The site on this N-acetyltransferase domain-containing protein from Actinomycetota posed a mixed chemical problem: a binder had to cover aromatic and aliphatic side chains while also satisfying polar backbone groups. Nothing was measured, and all structures and binding outcomes are computational predictions.

Target sequence: MDYELVRLTEFDTGLIQELTMMEADAFGDGGLNHWTFPVFIKHGAVYVLKKDGAICGIADIIRDWLDPGLVFIVGFLVRKELRGKRLGSRFLGELLTALKRDGARVVQLTVDDKNSRALELYKKAGFKNIAELSDEYGPGIDRMLLELGLEG

Starting minibinder, 88 residues: SEMEKEMEELKKILEEMDEFLRRGGKVSKEEARELMKRFKGFEKLFDKVFEKYEGNPEFQKFLHEELYPLLARVFVGMKRIMPSRMKS

Folding the sequences together gives this model.
């Protein structure tokens, strides 16, 4: 089985359309789309996981503009037919390795406390809850700020 | 021109958001709600303007040199009030 993690540095209309469809399948209106992907590719980072040459996962990254060693995972997804098969754990591991090599020192993300699958994934990878954001924008929106140091 | 006015309007919305987010400190629940409202308004305007001018070289230059860098800064500032999206 041949998995490859690739950081995107260039894009064309076909690639953007494919990525947008994957985001929409995972997140609906909340995913990245045709105008946000250029921003992330050029001014943040987008990593894709490929299986036998086909994209099967996407990670959307922004970088703090004052501290470039501080990065945030804004989106993280695996293709629907591959979810729940531990591919997310592999993808996250490969992503963290790539982020360290690309100069990240600290990785952060926020997660809905009701997203137990994501919580277990990040906890197993060593992320720690460093803050809680209690917000009532809609039904049950409480968020945890998770952090992982990449030094060592 | 009409395009220039629309480009300036897009830029102004993001500049106001960026200026607010860069002041630092905690963002209240009411402020976060207002920022999300403004961002949704930006998205609707951007979609309309993008559809009109996406093939225009001057508009493309504006996007890559002015708007996208500013939008990236707004995304960084808003990370604390928007949950990361996860499906694994």
């Amino acid at each position: 089985m041949d998995y490859e993690l690739v950081r995107l540095t260039e894009f064309d209309t076909g690639l953007i359309q494919e990525l947008t469809m994957m985001e929409a399948d995972a997140f609906g209106d909340g995913g990245l789309n045709h105008w946000t992907f250029p921003v992330f590719i050029k001014h943040g980072a987008v990593y894709v996981l490929k299986k036998d040459g086909a994209i099967c996962g996407i990670a959307d990254i922004i970088r703090d503009w004052l501290d470039p060693g501080l990065v945030f995972i804004v989106g993280f997804l695996v293709r629907k037919e591959l979810r729940g098969k531990r591919l997310g754990s592999r993808f996250l591991g490969e992503l963290l390795t790539a982020l360290k090599r690309d100069g990240a020192r600290v990785v952060q993300l926020t997660v809905d406390d009701k997203n137990s699958r994501a919580l277990e994934l990040y906890k197993k990878a060593g992320f720690k809850n460093i803050a809680e954001l209690s917000d009532e924008y809609g039904p049950g929106i409480d968020r945890m700020l998770l952090e992982l140091g990449l030094e060592g | 021109s009409e395009m220039e006015k629309e480009m300036e309007e897009l830029k102004k919305i993001l500049e106001e958001m960026d200026e607010f987010l860069r002041r630092g400190g905690k963002v209240s629940k009411e402020e976060a709600r207002e920022l999300m409202k403004r961002f949704k308004g930006f998205e609707k305007l951007f979609d309309k303007v993008f559809e009109k001018y996406e093939g225009n070289p001057e508009f493309q230059k504006f996007l890559h040199e002015e708007l996208y860098p500013l939008l990236a800064r707004v995304f960084v500032g808003m990370k604390r009030i928007m949950p990361s999206r996860m499906k694994s």

The binder's second helix lay against target His34 and Trp35, its third helix covered a surface including target Val39, Ile62 and Phe72, and a short terminal strand paired with the target's backbone. Each mutant was built on the template, meaning the best design so far. Edits always refer to binder residues.

Lys79→Phe + Ser84→Phe replaced a helical lysine resting on target Ile62 and Phe72 and a loop serine hydrogen-bonded to the backbone of target Ile73 and Thr110. Introduced into the template, the pair produced a predicted loss in binding. Phe79 met target Phe72 and Leu109, but Phe84 made only glancing contact, and binder Arg85 lost its backbone pairing. The ring at 84 may have dislodged the strand, although the edits were not separated.

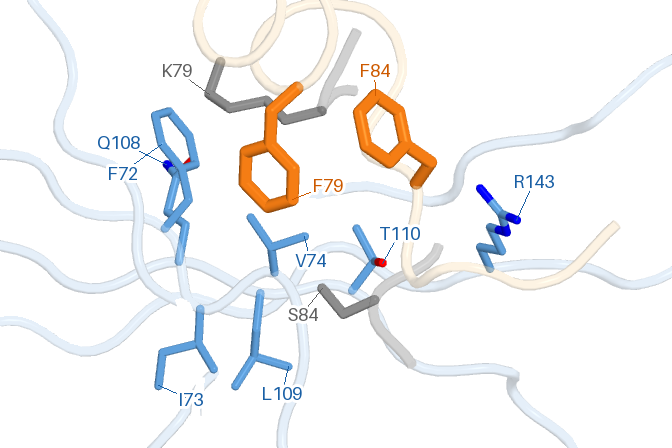
Lys79→Phe + Ser84→Phe near target Phe72, Ile73 and Thr110, with old side chains gray, new ones orange and target residues blue. Each close-up shows one of several predicted models, with close polar atoms joined by dashes; some don't hold up in repeat predictions, and the text doesn't count them.

Phe50→Tyr added a hydroxyl to a second-helix ring touching target His34. The mutant was expected to bind about as well as the template. Tyrosine kept that contact, and its hydroxyl apparently found no partner.

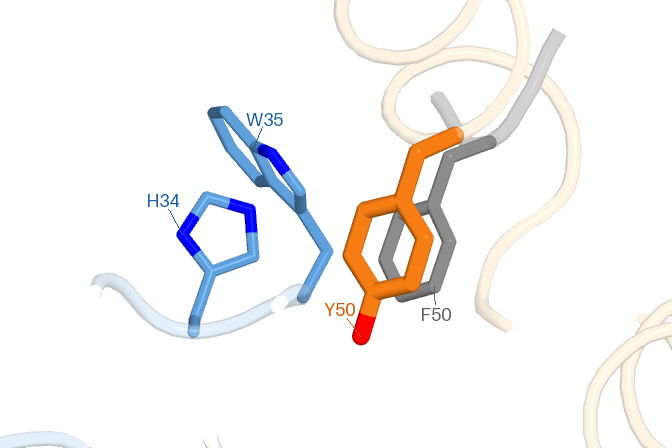
Phe50→Tyr beside target His34 and Trp35.

Lys87→Arg altered a strand residue that lay against target Ala26, Phe27 and Arg83 and paired with the backbone of target Phe76 and Val78. The mutant showed essentially unchanged predicted binding. Arginine preserved these contacts, which probably mattered more than its charge approaching target Arg83.

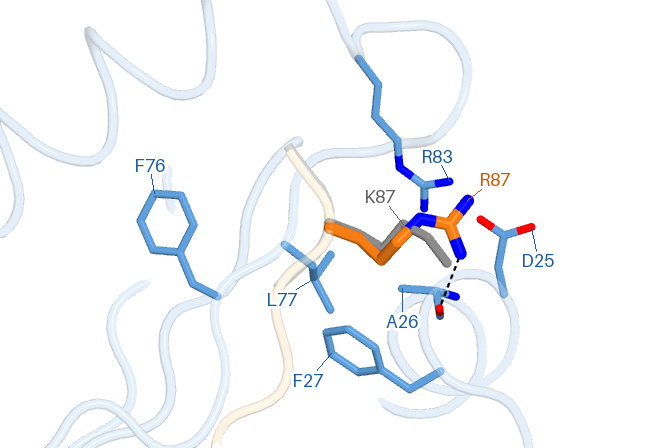
Lys87→Arg among target Ala26, Phe27 and Arg83.

Ser88→Gln lengthened the terminal residue, which touched target Phe76 and shared a backbone hydrogen bond with target Gly84. The modelled grip neither tightened nor loosened. Glutamine additionally reached target Ala118 and Leu121, while binder Lys79 left target Ile62. Extra contact at a flexible chain end may be worth little.

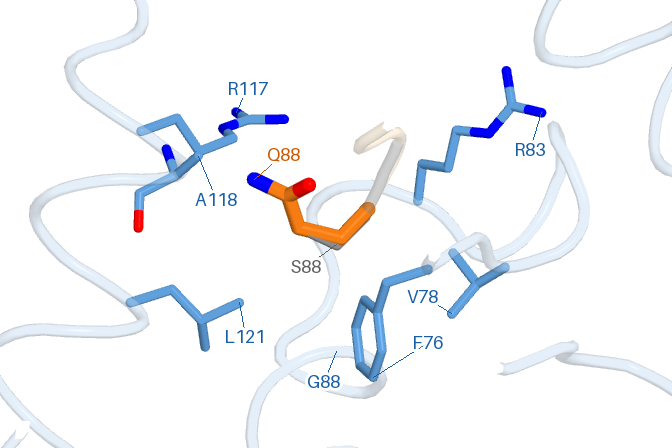
Ser88→Gln with target Phe76, Ala118 and Leu121.

Lys29→His + Pro83→Ser changed a second-helix lysine against target Asp135 and a loop proline against target Arg143. Together they produced a loss in computed binding. The complex could not be placed reliably, so contacts offered no explanation. Losing proline's rigidity was one possible cause.

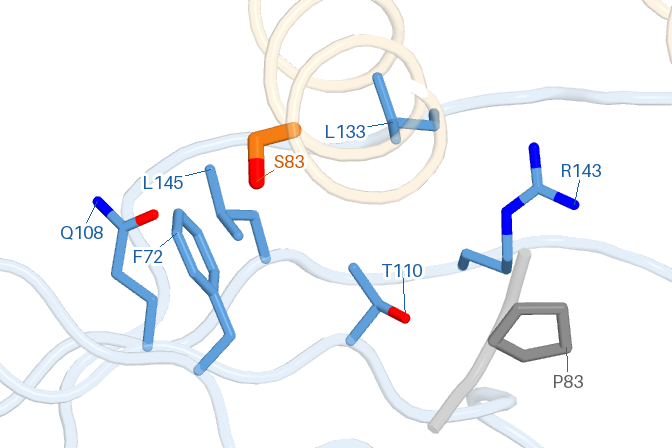
Pro83→Ser near target Thr110 and Arg143, with the mutant laid onto the template's pose.

Leu71→Phe enlarged a third-helix residue seated on target Trp35 and Val39. The mutant was predicted to bind less avidly than the template. The ring added target Thr36, but contacts shifted elsewhere, with binder Ala72 leaving target His43 and binder Phe75 trading target Val39 for Ile62 and Val74. The added bulk probably disturbed the seating of the helix.

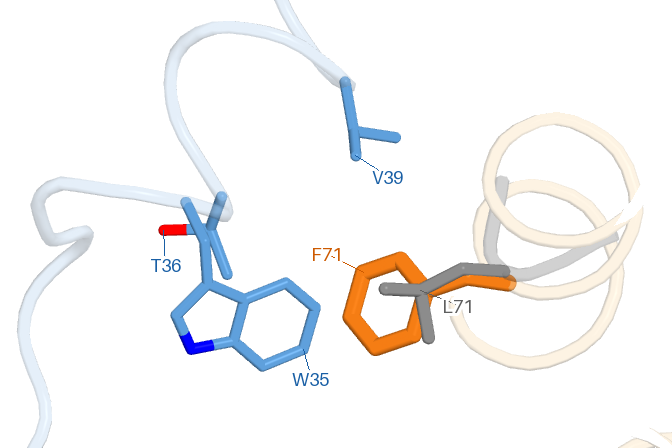
Leu71→Phe against target Trp35, Thr36 and Val39.

Leu71→Ile + Arg85→Ile changed the same leucine and a strand arginine that touched target Phe27, Gly30 and Gly31 and paired with target Val74 and Phe76. The mutant showed about the same computed binding. Ile71 kept leucine's partners, whereas Ile85 had no lasting contact and the binder shifted. New contacts, including binder Phe75 with target Trp35, may have compensated.

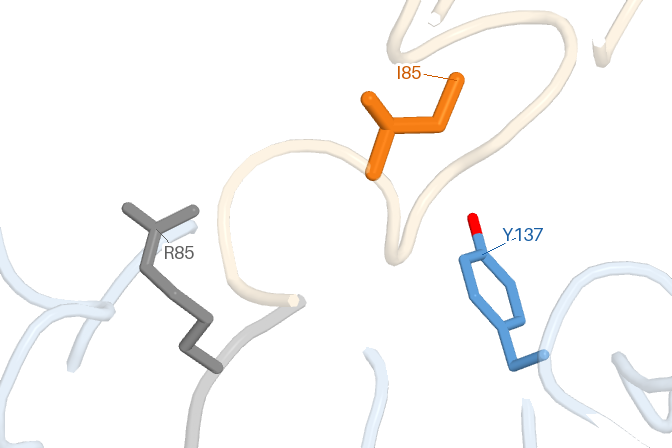
Arg85→Ile near target Tyr137, with the old binder laid onto the new pose.

Phe46→Arg put a charge where a second-helix ring met target Trp35. The predicted grip stayed much the same. Arginine still lay on the indole and binder Phe50 joined it, but binder Phe42, Glu43 and Leu71 withdrew, suggesting a redistribution of packing without net benefit.

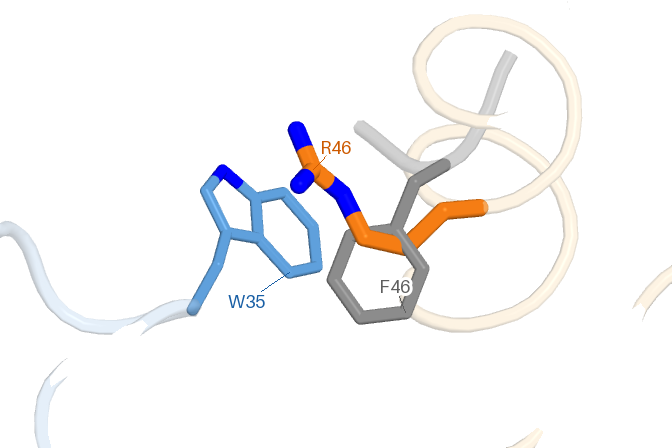
Phe46→Arg beside target Trp35.

Phe50→His made the ring on target His34 smaller and more polar. In the template, it produced no net change in predicted binding. Histidine held no persistent contact, so the original interaction probably contributed little.

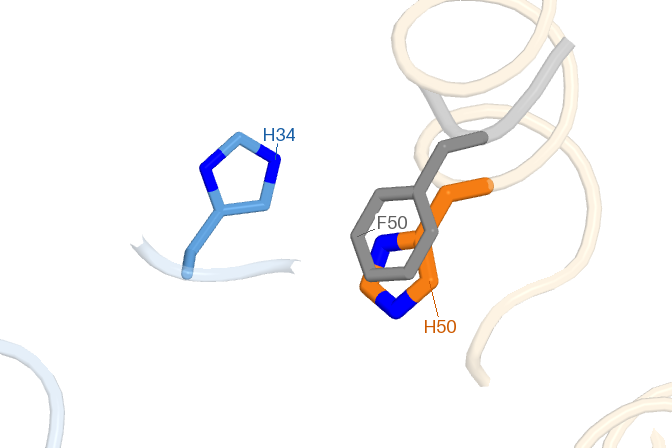
Phe50→His near target His34.

Arg33→Tyr + Leu71→Asn changed a second-helix arginine with no regular target partner and the leucine on target Trp35 and Val39. The mutant was expected to bind much as the template did. Tyr33 stayed unengaged and Asn71 kept only Val39. Target Trp35 gained a hydrogen bond from binder Glu43 and contact with binder Phe75, perhaps making up for the leucine.

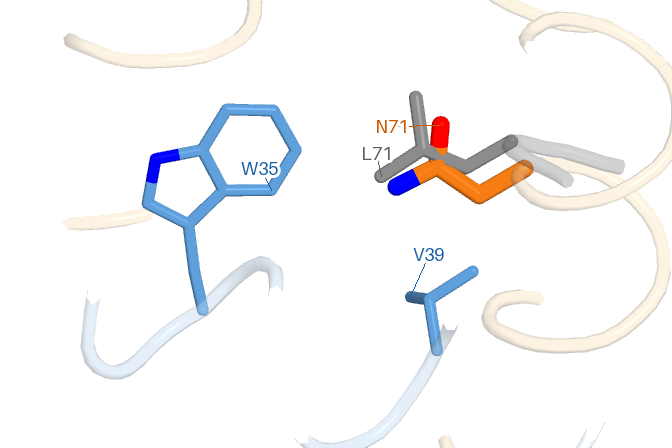
Leu71→Asn with target Trp35 and Val39.

Lys79→Arg + Arg80→Tyr altered third-helix neighbours, the lysine on target Ile62 and Phe72 and an arginine that only grazed target Leu133. The mutant showed greatly improved predicted binding and replaced the starting design as the template. Arg79 kept Phe72. Tyr80 settled against target Phe72, Leu133 and Leu145 and hydrogen-bonded to target Gln108 and, through its backbone, Arg143. Binder Ser84 also gained a hydrogen bond to the target Thr110 side chain. A ring with a polar tip plausibly suited this hydrophobic patch bordered by an amide, although neither edit was tested alone.

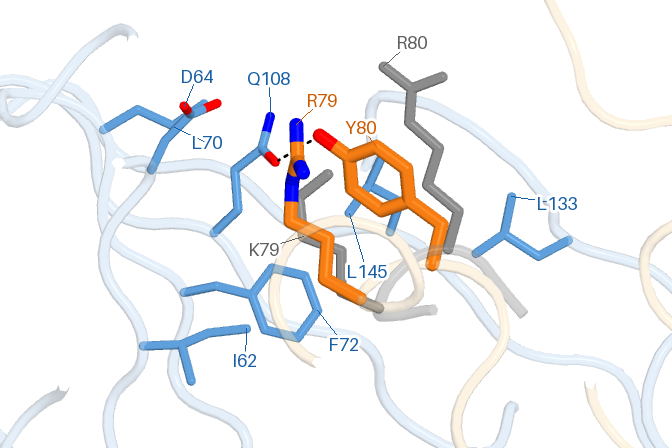
Lys79→Arg + Arg80→Tyr among target Phe72, Gln108, Leu133 and Leu145.

Arg85→Leu removed the strand arginine, which now touched target Phe27 and hydrogen-bonded to the backbone of target Gly30 and Phe76. The modelled grip loosened. Leucine lost those interactions and touched only target Val74, suggesting that arginine's reach and polarity helped seat the strand. Isoleucine had been tolerated here, but with a second edit, another template and a shifted pose.

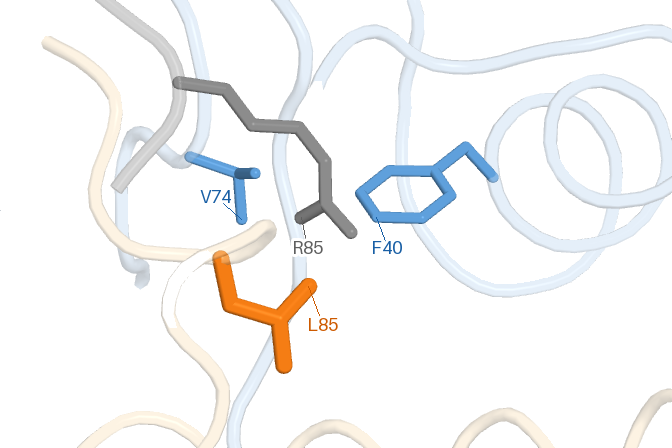
Arg85→Leu near target Phe40 and Val74, with the old binder laid onto the new pose.

Phe50→Tyr revisited the ring on target His34 in the new template. It produced no net change in computed binding. The His34 contact persisted, again suggesting that the hydroxyl added little.

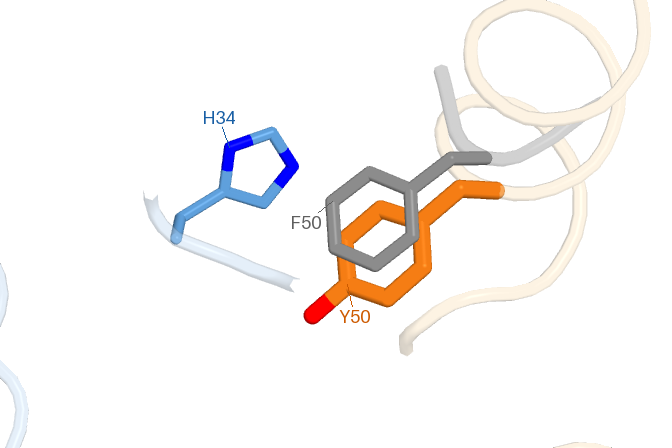
Phe50→Tyr beside target His34.

Ser84→Lys replaced the loop serine, now hydrogen-bonded to target Thr110 and Val111. The mutant was predicted to bind less avidly than the template. Lysine lost those bonds and merely brushed the target, and binder Ser88 lost its backbone bond to target Gly84. As with phenylalanine, a large side chain seemed unable to approach the backbone as serine did.

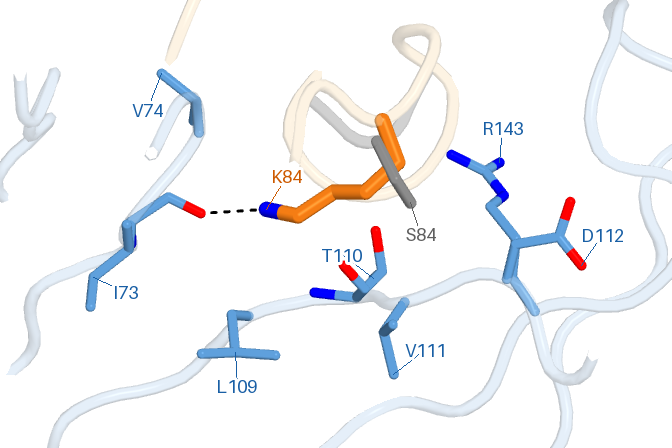
Ser84→Lys near target Val74, Thr110, Val111 and Arg143.

Phe42→Tyr + Lys87→Leu changed a second-helix ring on target Trp35 and the strand lysine hydrogen-bonded to target Ala26. The mutant showed roughly unchanged predicted binding. Tyr42 stayed on the indole, while Leu87 kept the packing and backbone pairing. Losing the Ala26 bond may have been offset by relief of repulsion from target Arg83.

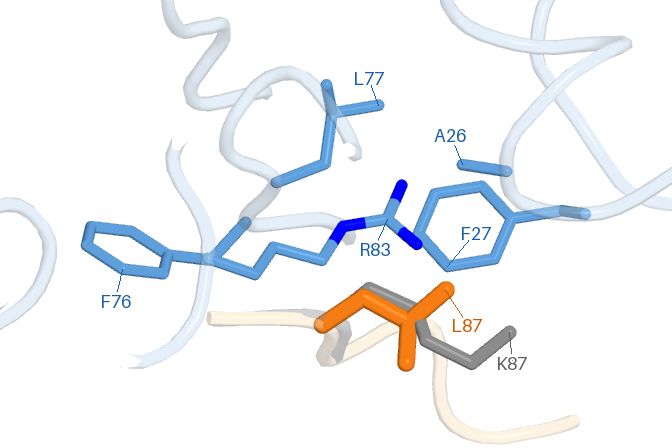
Lys87→Leu among target Ala26, Phe27 and Arg83.

Phe46→Met exchanged the ring on target Trp35 for a flexible thioether chain. The modelled grip tightened, and the edit was kept. Met46 stayed on Trp35, which gained packing from binder Phe50, a hydrogen bond from binder Asp47 and another, to its backbone, from binder Tyr68. Methionine probably let these neighbours close around the indole. Arginine, also flexible but charged, had brought no gain in the earlier template.

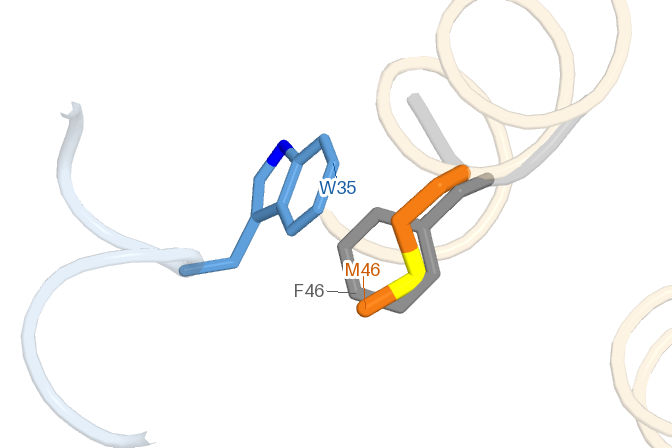
Phe46→Met against target Trp35.

The best design carried Phe46→Met + Lys79→Arg + Arg80→Tyr. It was predicted to bind far better than the start, with a confidently modelled interface.

Final sequence: SEMEKEMEELKKILEEMDEFLRRGGKVSKEEARELMKRFKGFEKLMDKVFEKYEGNPEFQKFLHEELYPLLARVFVGMRYIMPSRMKS

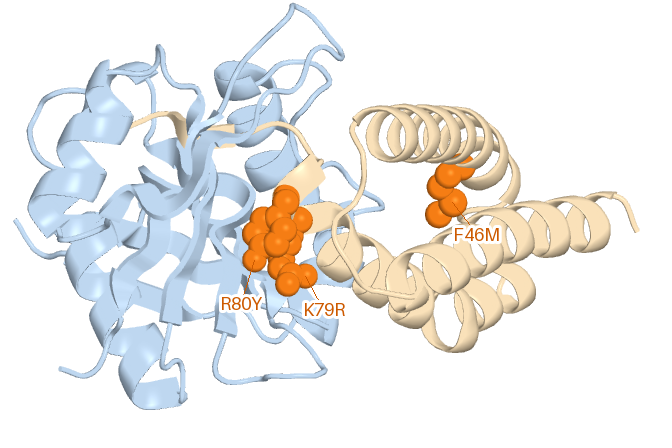
The final complex, with the target pale blue, the binder pale orange and side chains differing from the start as orange spheres.

The predictions favored a binder held in three places. Around target Trp35, they favored a flexible, nonpolar methionine at binder position 46, with Asp47 and Tyr68 supplying hydrogen bonds. At target Phe72, Gln108 and Leu145, they favored binder Tyr80 together with Arg79, which formed a salt bridge to target Asp64 in the final model. Along the binder's tail, they favored a small hydrogen-bonding serine at 84, intact backbone pairing, and arginine at 85, which ultimately formed a salt bridge to target Asp60. Binder positions 42, 50, 87 and 88 tolerated the substitutions tried. The predictions argued against bulk at 84, phenylalanine at 71, leucine at 85, and the combination of His29 and Ser83.